Interviewer: The target is a bacterial glutaredoxin, a small redox protein, and the site spans a helix, the loop after it and a nearby strand. The binder is a nanobody, numbered sequentially rather than by an antibody scheme.

The target sequence is: MSQTAKVTMVKKNPCPYCERAMTFFENRGVKVDLIDLTGKPDELMEWKTRTGWMTVPIIMIGDKLIGGYTDLKALDEEGTLDALLKG

The starting nanobody is: ELQLVESGGGLVQAGGSLTVSCAASGFTDGIKVMGWSRQAPGKERELVAMISRGGITEYADTVEGRFTISRDNAKNTLYLQMNSLKPEDTAMYYCVATQWKSGIYYGITRQYWGQGTQVTVSG

The predicted pose of the binder on its target:
Amino acid sequence: MSQTAKVTMVKKNPCPYCERAMTFFENRGVKVDLIDLTGKPDELMEWKTRTGWMTVPIIMIGDKLIGGYTDLKALDEEGTLDALLKG
Amino acid sequence: ELQLVESGGGLVQAGGSLTVSCAASGFTDGIKVMGWSRQAPGKERELVAMISRGGITEYADTVEGRFTISRDNAKNTLYLQMNSLKPEDTAMYYCVATQWKSGIYYGITRQYWGQGTQVTVSG
């Protein structure tokens, strides 16, 4: 698998959708930079403000905001995810 | 290009109140969240409050209960009402906004900052 774009996921526990997104990436051999902000509400507020995305997970590929798990699935179903991962 | 201009800073005694404002102009489409960040001398910037386009507000623990963020959509103006001010609140206060640019799904996020307005709390 060829991946040149950095995948970032911001989460806090508990987060079933975060676990689904991690499994999705694991099954595709995609490396994820995980940012776990459990117990760190001020840092999470900074990420929400930086991205404009108000729920976890916050998923980014490179500098592009993907959104949450359902947005990741939609991107994959449209057939555009692989291109984003290759940068 | 989105531009943010703060005003309303000044000198206030401890225990006092002050409201700072931020006027947004230029290309304002796509703003999803606005907030206030502050920086005291020798310290890192600290986001103290944010408000989403949908009206969700969040505050840093250090200001919760004392500060209120609000916006006037008709005037494209963001406010921070600061009550029960402490010397520790002395800082340059910056307006920040995050805008989504077109692209795949929500696209590239861009964050814009104002020049800041100084708040000094004495006593």
């Amino acid at each position: 698998m060829s991946q040149t774009a950095k995948v970032t996921m911001v989460k806090k526990n508990p987060c079933p959708y975060c676990e689904r997104a991690m499994t999705f990436f694991e099954n595709r051999g995609v490396k994820v930079d995980l940012i776990d902000l459990t117990g760190k509400p001020d840092e999470l507020m900074e990420w929400k403000t930086r991205t404009g995305w108000m729920t976890v997970p916050i998923i980014m590929i490179g500098d592009k905001l993907i959104g949450g798990y359902t947005d990741l699935k939609a991107l994959d179903e449209e057939g555009t995810l692989d291109a984003l991962l290759k940068g | 290009e989105l531009q943010l201009v703060e005003s309303g800073g000044g000198l206030v005694q401890a225990g006092g109140s002050l409201t700072v404002s931020c006027a947004a102009s230029g290309f304002t489409d796509g703003i999803k969240v606005m907030g206030w960040s502050r920086q005291a001398p020798g310290k890192e910037r600290e986001l103290v409050a944010m408000i989403s386009r949908g009206g969700i507000t969040e505050y840093a623990d250090t200001v919760e209960g004392r500060f209120t963020i609000s916006r006037d959509n008709a005037k494209n103006t963001l406010y921070l009402q600061m009550n029960s001010l402490k010397p520790e609140d002395t800082a340059m206060y910056y307006c920040v906004a995050t805008q989504w640019k077109s692209g795949i799904y929500y696209g590239i996020t861009r964050q814009y900052w104002g020049q800041g307005t100084q708040v000094t709390v004495s006593g």

How do they meet?

Designer: Every structure and binding outcome here is a computational prediction, and none has been measured. The binder's Val33, Leu47, Met50 and Ser52 cover the target's helix and loop around Met45, Thr49 and Met54, and binder Glu58 forms a salt bridge with target Lys48. From CDR3, the third binding loop, Thr98 and Trp100 hydrogen-bond to the target backbone between Thr49 and Thr51. Further along, CDR3 meets the target strand at Leu65 and Ile66.

Interviewer: What happens with S52V/V96Y, in CDR2 and CDR3?

Designer: It ranks worse, and the starting design remains the incumbent. The nanobody docks differently: Ser52 lies against target Met54, whereas Val52 meets target Ala74. Val96 grazes target Thr49, but Tyr96 finds no lasting partner. Neither substitution can be blamed alone.

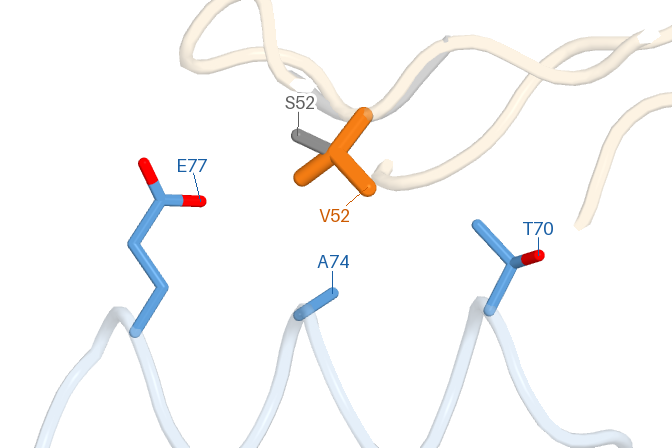
S52V near target Thr70, Ala74 and Glu77, with the old binder laid onto the new pose, the old side chain gray, the new one orange and target residues blue. Each close-up shows one of several predicted models, with close polar atoms joined by dashes; a bond that most other predictions lack is treated as absent in the text.

Interviewer: And E58Y/Y106A?

Designer: Predicted binding is greatly reduced, with no reliable docking arrangement. The pair removes both the charge that meets target Lys48 and the ring that rests on target Ile66. Either loss could matter.

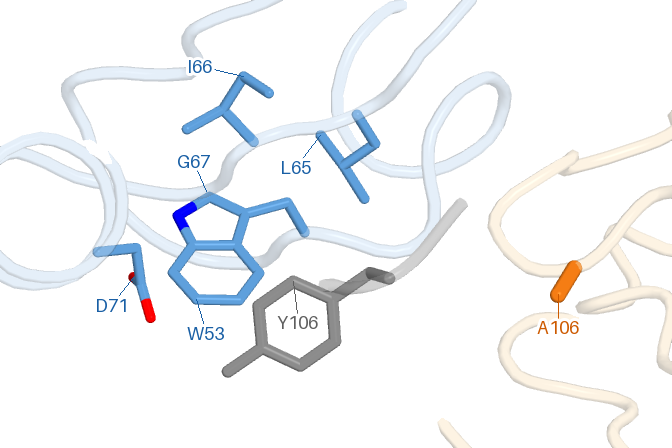
Y106A laid onto the earlier design's pose, near target Trp53, Leu65 and Ile66.

Interviewer: What about V96N?

Designer: It ranks about the same and is not kept. Polar asparagine only brushes target Thr49, as valine does. Elsewhere, binder Gln111 gains contact with target Arg50, while binder Met50 loses target Lys48.

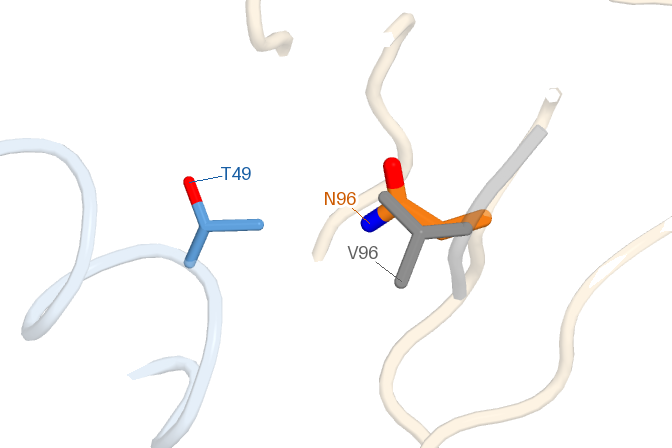
V96N beside target Thr49.

Interviewer: How does V33Q, in CDR1, fare?

Designer: It is expected to be a much weaker binder. Val33 nestles against target Thr49, Gly52 and Met54, and the glutamine variant cannot be placed with confidence. A longer, polar side chain probably fits poorly where a compact, nonpolar one sits.

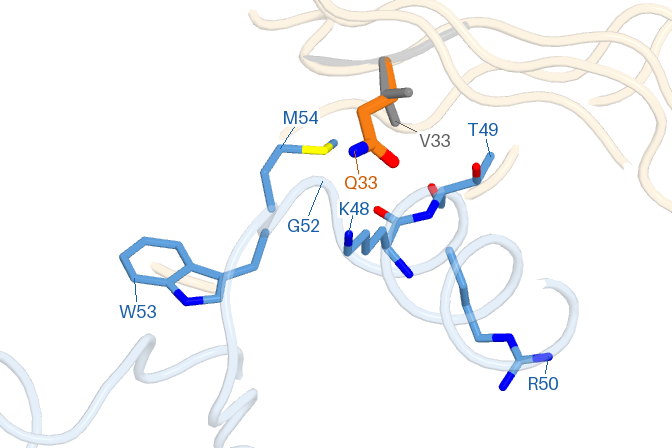
V33Q laid onto the earlier design's pose, near target Thr49, Gly52 and Met54.

Interviewer: What does T109P do in CDR3?

Designer: The modelled interaction gets stronger, and this becomes the incumbent. Proline touches the same target residues as threonine, Thr51 and Leu65, while binder Met50 loses target Lys48, so the contacts don't explain the gain. Proline restricts the backbone and may help hold the loop in a suitable shape.

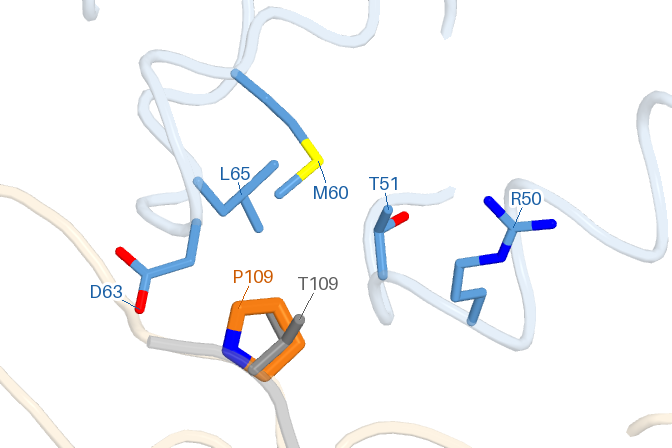
T109P among target Arg50, Thr51 and Leu65.

Interviewer: And next door, I108E?

Designer: That ranks far worse and yields no dependable pose. Ile108 only skims target Asp63 and Lys64, so lost packing seems too small an explanation. A negative charge near Asp63 may be unfavorable, or isoleucine may support the loop's own shape.

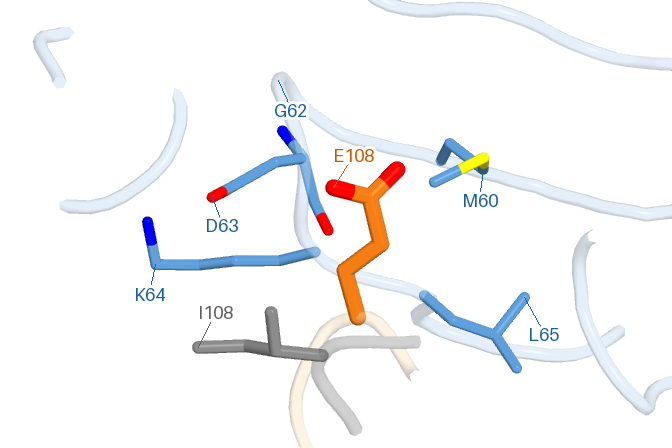
I108E laid onto the earlier design's pose, near target Asp63, Lys64 and Leu65.

Interviewer: What comes of Y59W in CDR2?

Designer: Predicted binding is essentially unchanged, so tyrosine stays. Either ring makes only glancing contact with target Asp42 and Met45, and the larger one apparently finds nothing more to cover.

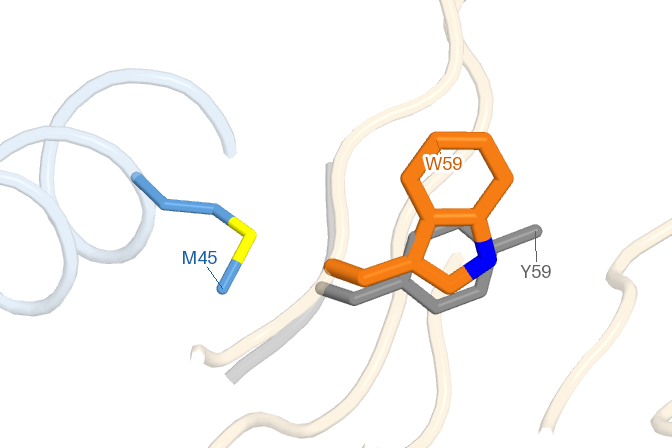
Y59W beside target Met45.

Interviewer: How about Y106D?

Designer: The modelled interaction gets much weaker. In the incumbent, Tyr106 lies against target Lys64 and Leu84, but aspartate holds no consistent contact. The pose shifts, with binder Val33 losing target Gly52 and Met54, and framework Leu47 losing target Glu46. The ring plausibly steadies the binder by covering leucine and the hydrocarbon stem of lysine.

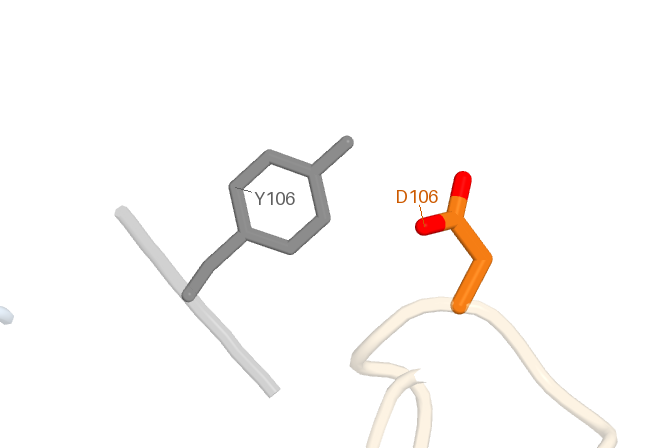
Y106D with the old binder laid onto the new pose and no target residue close enough to draw.

Interviewer: Where does V96L rank?

Designer: About level with the incumbent, which stays. Leucine still just grazes target Thr49. Binder Val33, Glu58 and Pro109 lose packing against target Met54, Lys48 and Leu65 respectively, so individual contacts can evidently drop out without moving the ranking.

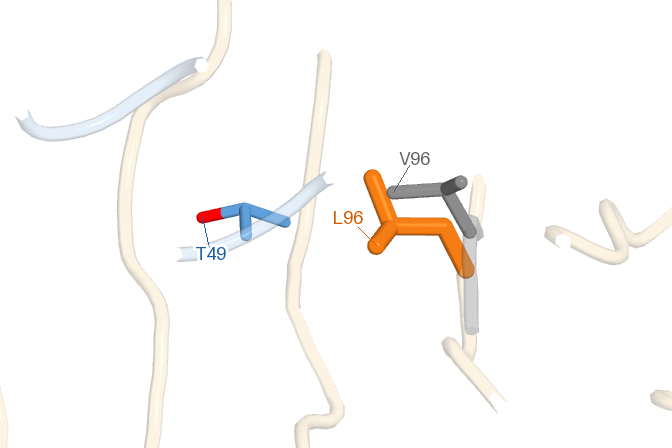
V96L beside target Thr49.

Interviewer: And I56V, in CDR2?

Designer: It is expected to bind about as well, and is not carried forward. Ile56 reaches target Met54, while valine, one carbon smaller, makes no persistent contact. That suggests this particular contact contributes little.

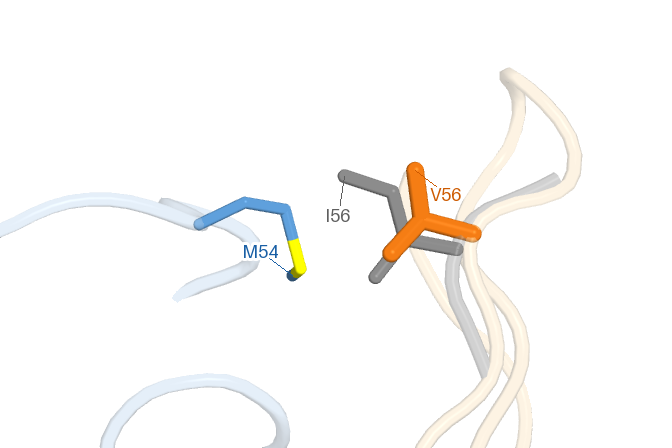
I56V beside target Met54.

Interviewer: What happens with G107Y in CDR3?

Designer: Predicted binding is improved, and Tyr107 joins Pro109 in the incumbent. The backbone hydrogen bond to target Leu65 survives, and the new ring also rests on that leucine. Covering a nonpolar side chain, which glycine cannot do, is a likely reason. Elsewhere, binder Met50 regains target Lys48, and target Gly52 now meets binder Trp100 instead of Val33.

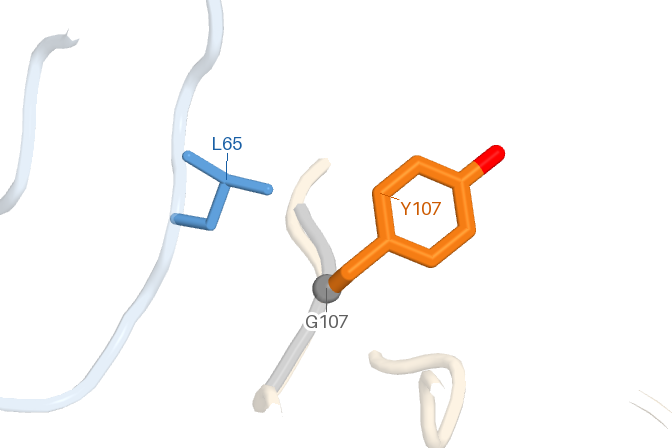
G107Y beside target Leu65.

Interviewer: What about K32R/P109G, in CDR1 and CDR3?

Designer: The pair ranks far worse. Arginine, like lysine, hardly reaches target Gly52. Glycine gives up proline's packing against target Thr51 and Leu65 and merely brushes Arg50. Binder Tyr105 also loses target Glu78 and Thr80. I suspect the flexible, poorly packed glycine, though this variant doesn't isolate it.

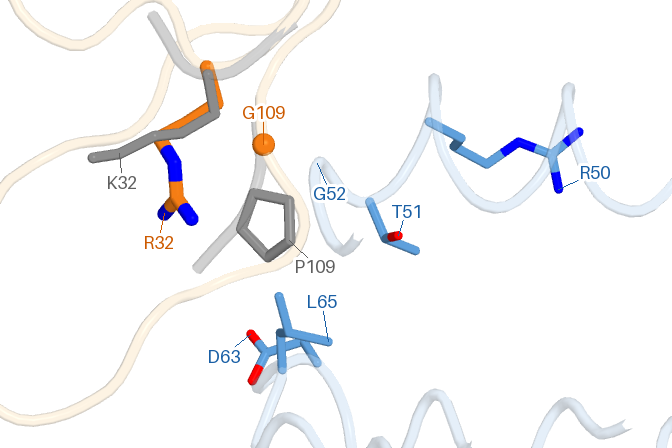
K32R/P109G with target Arg50, Thr51, Gly52 and Leu65.

Interviewer: How does V33R compare?

Designer: Predicted binding is sharply reduced, and no trustworthy pose emerges. Valine fits against target Thr49 and Met54, where long, charged arginine is probably hard to accommodate. Together with the glutamine variant, this points to a preference for something small and nonpolar.

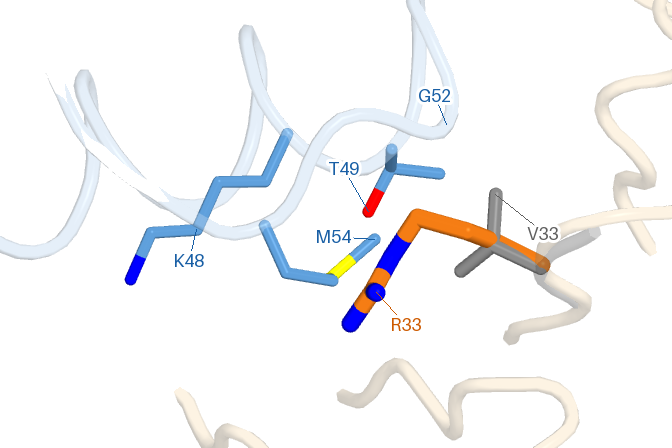
V33R laid onto the earlier design's pose, near target Lys48, Thr49, Gly52 and Met54.

Interviewer: And V96I?

Designer: The modelled interaction holds about steady, so valine stays. Isoleucine turns a faint touch on target Thr49 into proper packing, but the extra contact brings no clear benefit.

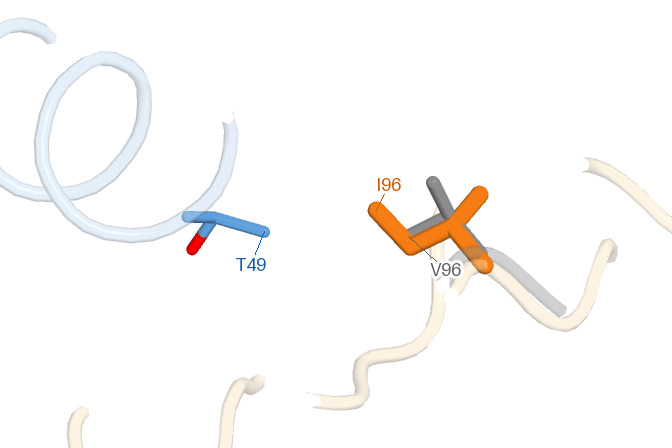
V96I beside target Thr49.

Interviewer: What of the combination Y59D/V96I?

Designer: It also ranks about the same, leaving the incumbent in place. Ile96 again lies against target Thr49, while Asp59 skims target Asp42 and Met45 as tyrosine does. Position 59 seems peripheral enough to accept either a large ring or a small acid.

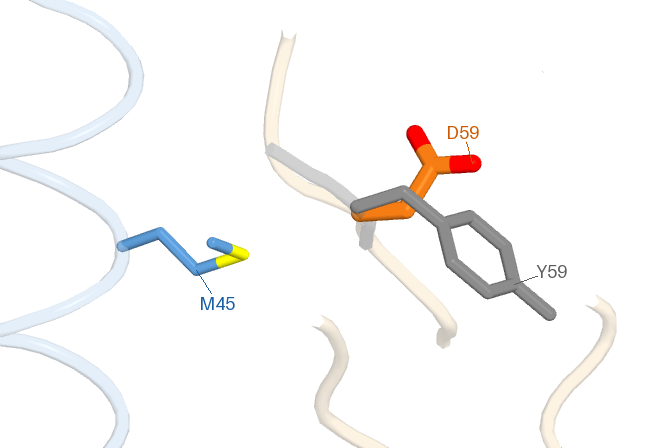
Y59D beside target Met45.

Interviewer: How does Y106D/Y107L do?

Designer: It is expected to be a weaker binder, so both tyrosines stay. Asp106 touches target Lys64 and forms a salt bridge with it, but loses Leu84. Leu107 keeps the backbone hydrogen bond to target Leu65 without the ring's packing, and binder Pro109 gains target Met60. The new contacts apparently fail to make up for the rings, though each substitution's share is unclear.

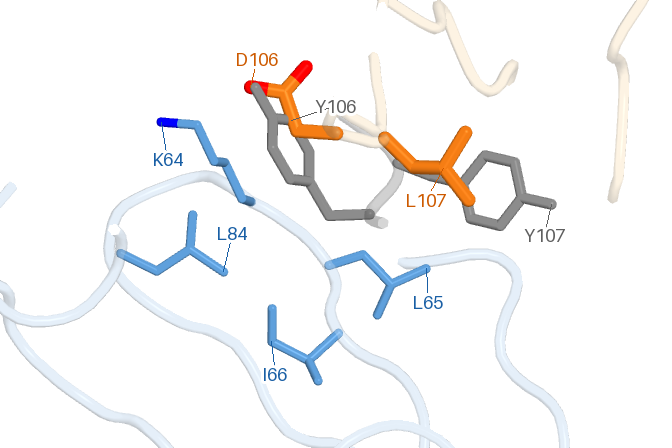
Y106D/Y107L with target Lys64, Leu65, Ile66 and Leu84.

Interviewer: And K32Q/Y105G?

Designer: It ranks better and becomes the incumbent. Gln32 only grazes target Gly52, as lysine does. Tyr105 lies against target Leu75, Glu78 and Thr80 and hydrogen-bonds to Glu78, whereas glycine just brushes Ile66 and Leu75. The contacts therefore don't explain the gain. Glycine might let CDR3 settle more comfortably, or removing lysine's charge might help, but neither can take the credit alone.

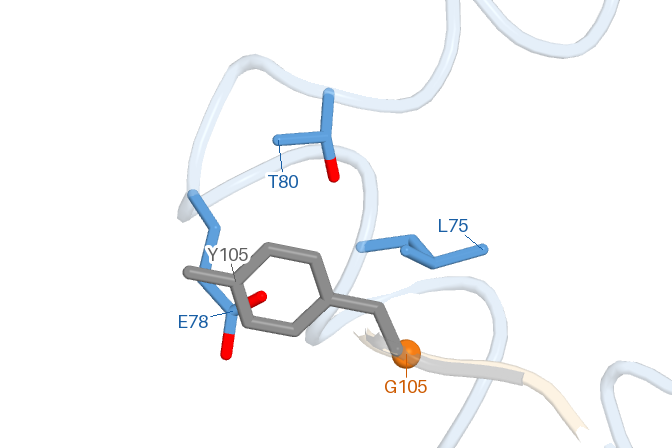
Y105G with target Leu75, Glu78 and Thr80.

Interviewer: Which design ranks best overall?

Designer: The one carrying K32Q/Y105G/G107Y/T109P. It ranks far better than the start, and its interface is predicted with confidence.

Its sequence is: ELQLVESGGGLVQAGGSLTVSCAASGFTDGIQVMGWSRQAPGKERELVAMISRGGITEYADTVEGRFTISRDNAKNTLYLQMNSLKPEDTAMYYCVATQWKSGIGYYIPRQYWGQGTQVTVSG

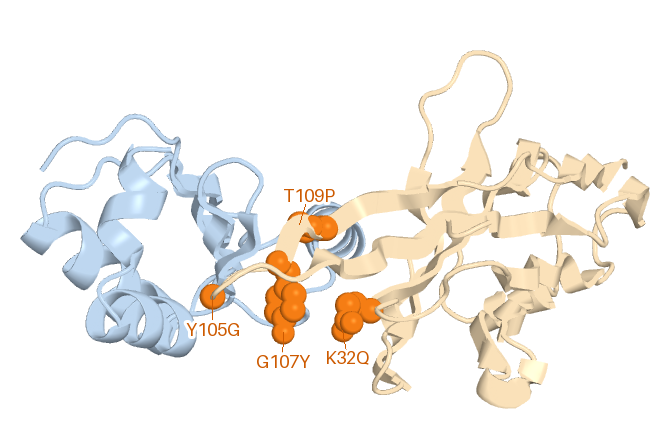
The whole final complex, with the target pale blue, the binder pale orange and the side chains that differ from the start as orange spheres.

Interviewer: So what does this target want from a binder?

Designer: The predictions favor a CDR3 that fits closely along the target strand. That means an aromatic ring at binder position 106 against target Lys64 and Leu84, tyrosine at 107 adding packing to a backbone hydrogen bond with target Leu65, and proline at 109 against target Thr51 and Leu65. They also favor compact, nonpolar valine at binder position 33, against target Thr49 and Met54. The binder's Gln32 and Gly105 are supported only as a pair.

The best design retains nonpolar Leu47 and Met50 against the target helix, the salt bridge from Glu58 to target Lys48, and hydrogen bonds from Thr98 and Trp100 to the target backbone, although no variant tests these individually. Binder positions 56, 59 and 96 offer no clear gain with the residues tried.

The predictions argue against long polar or charged side chains at binder position 33, aspartate at 106 and glutamate at 108. Less directly, they also disfavor glycine at 109.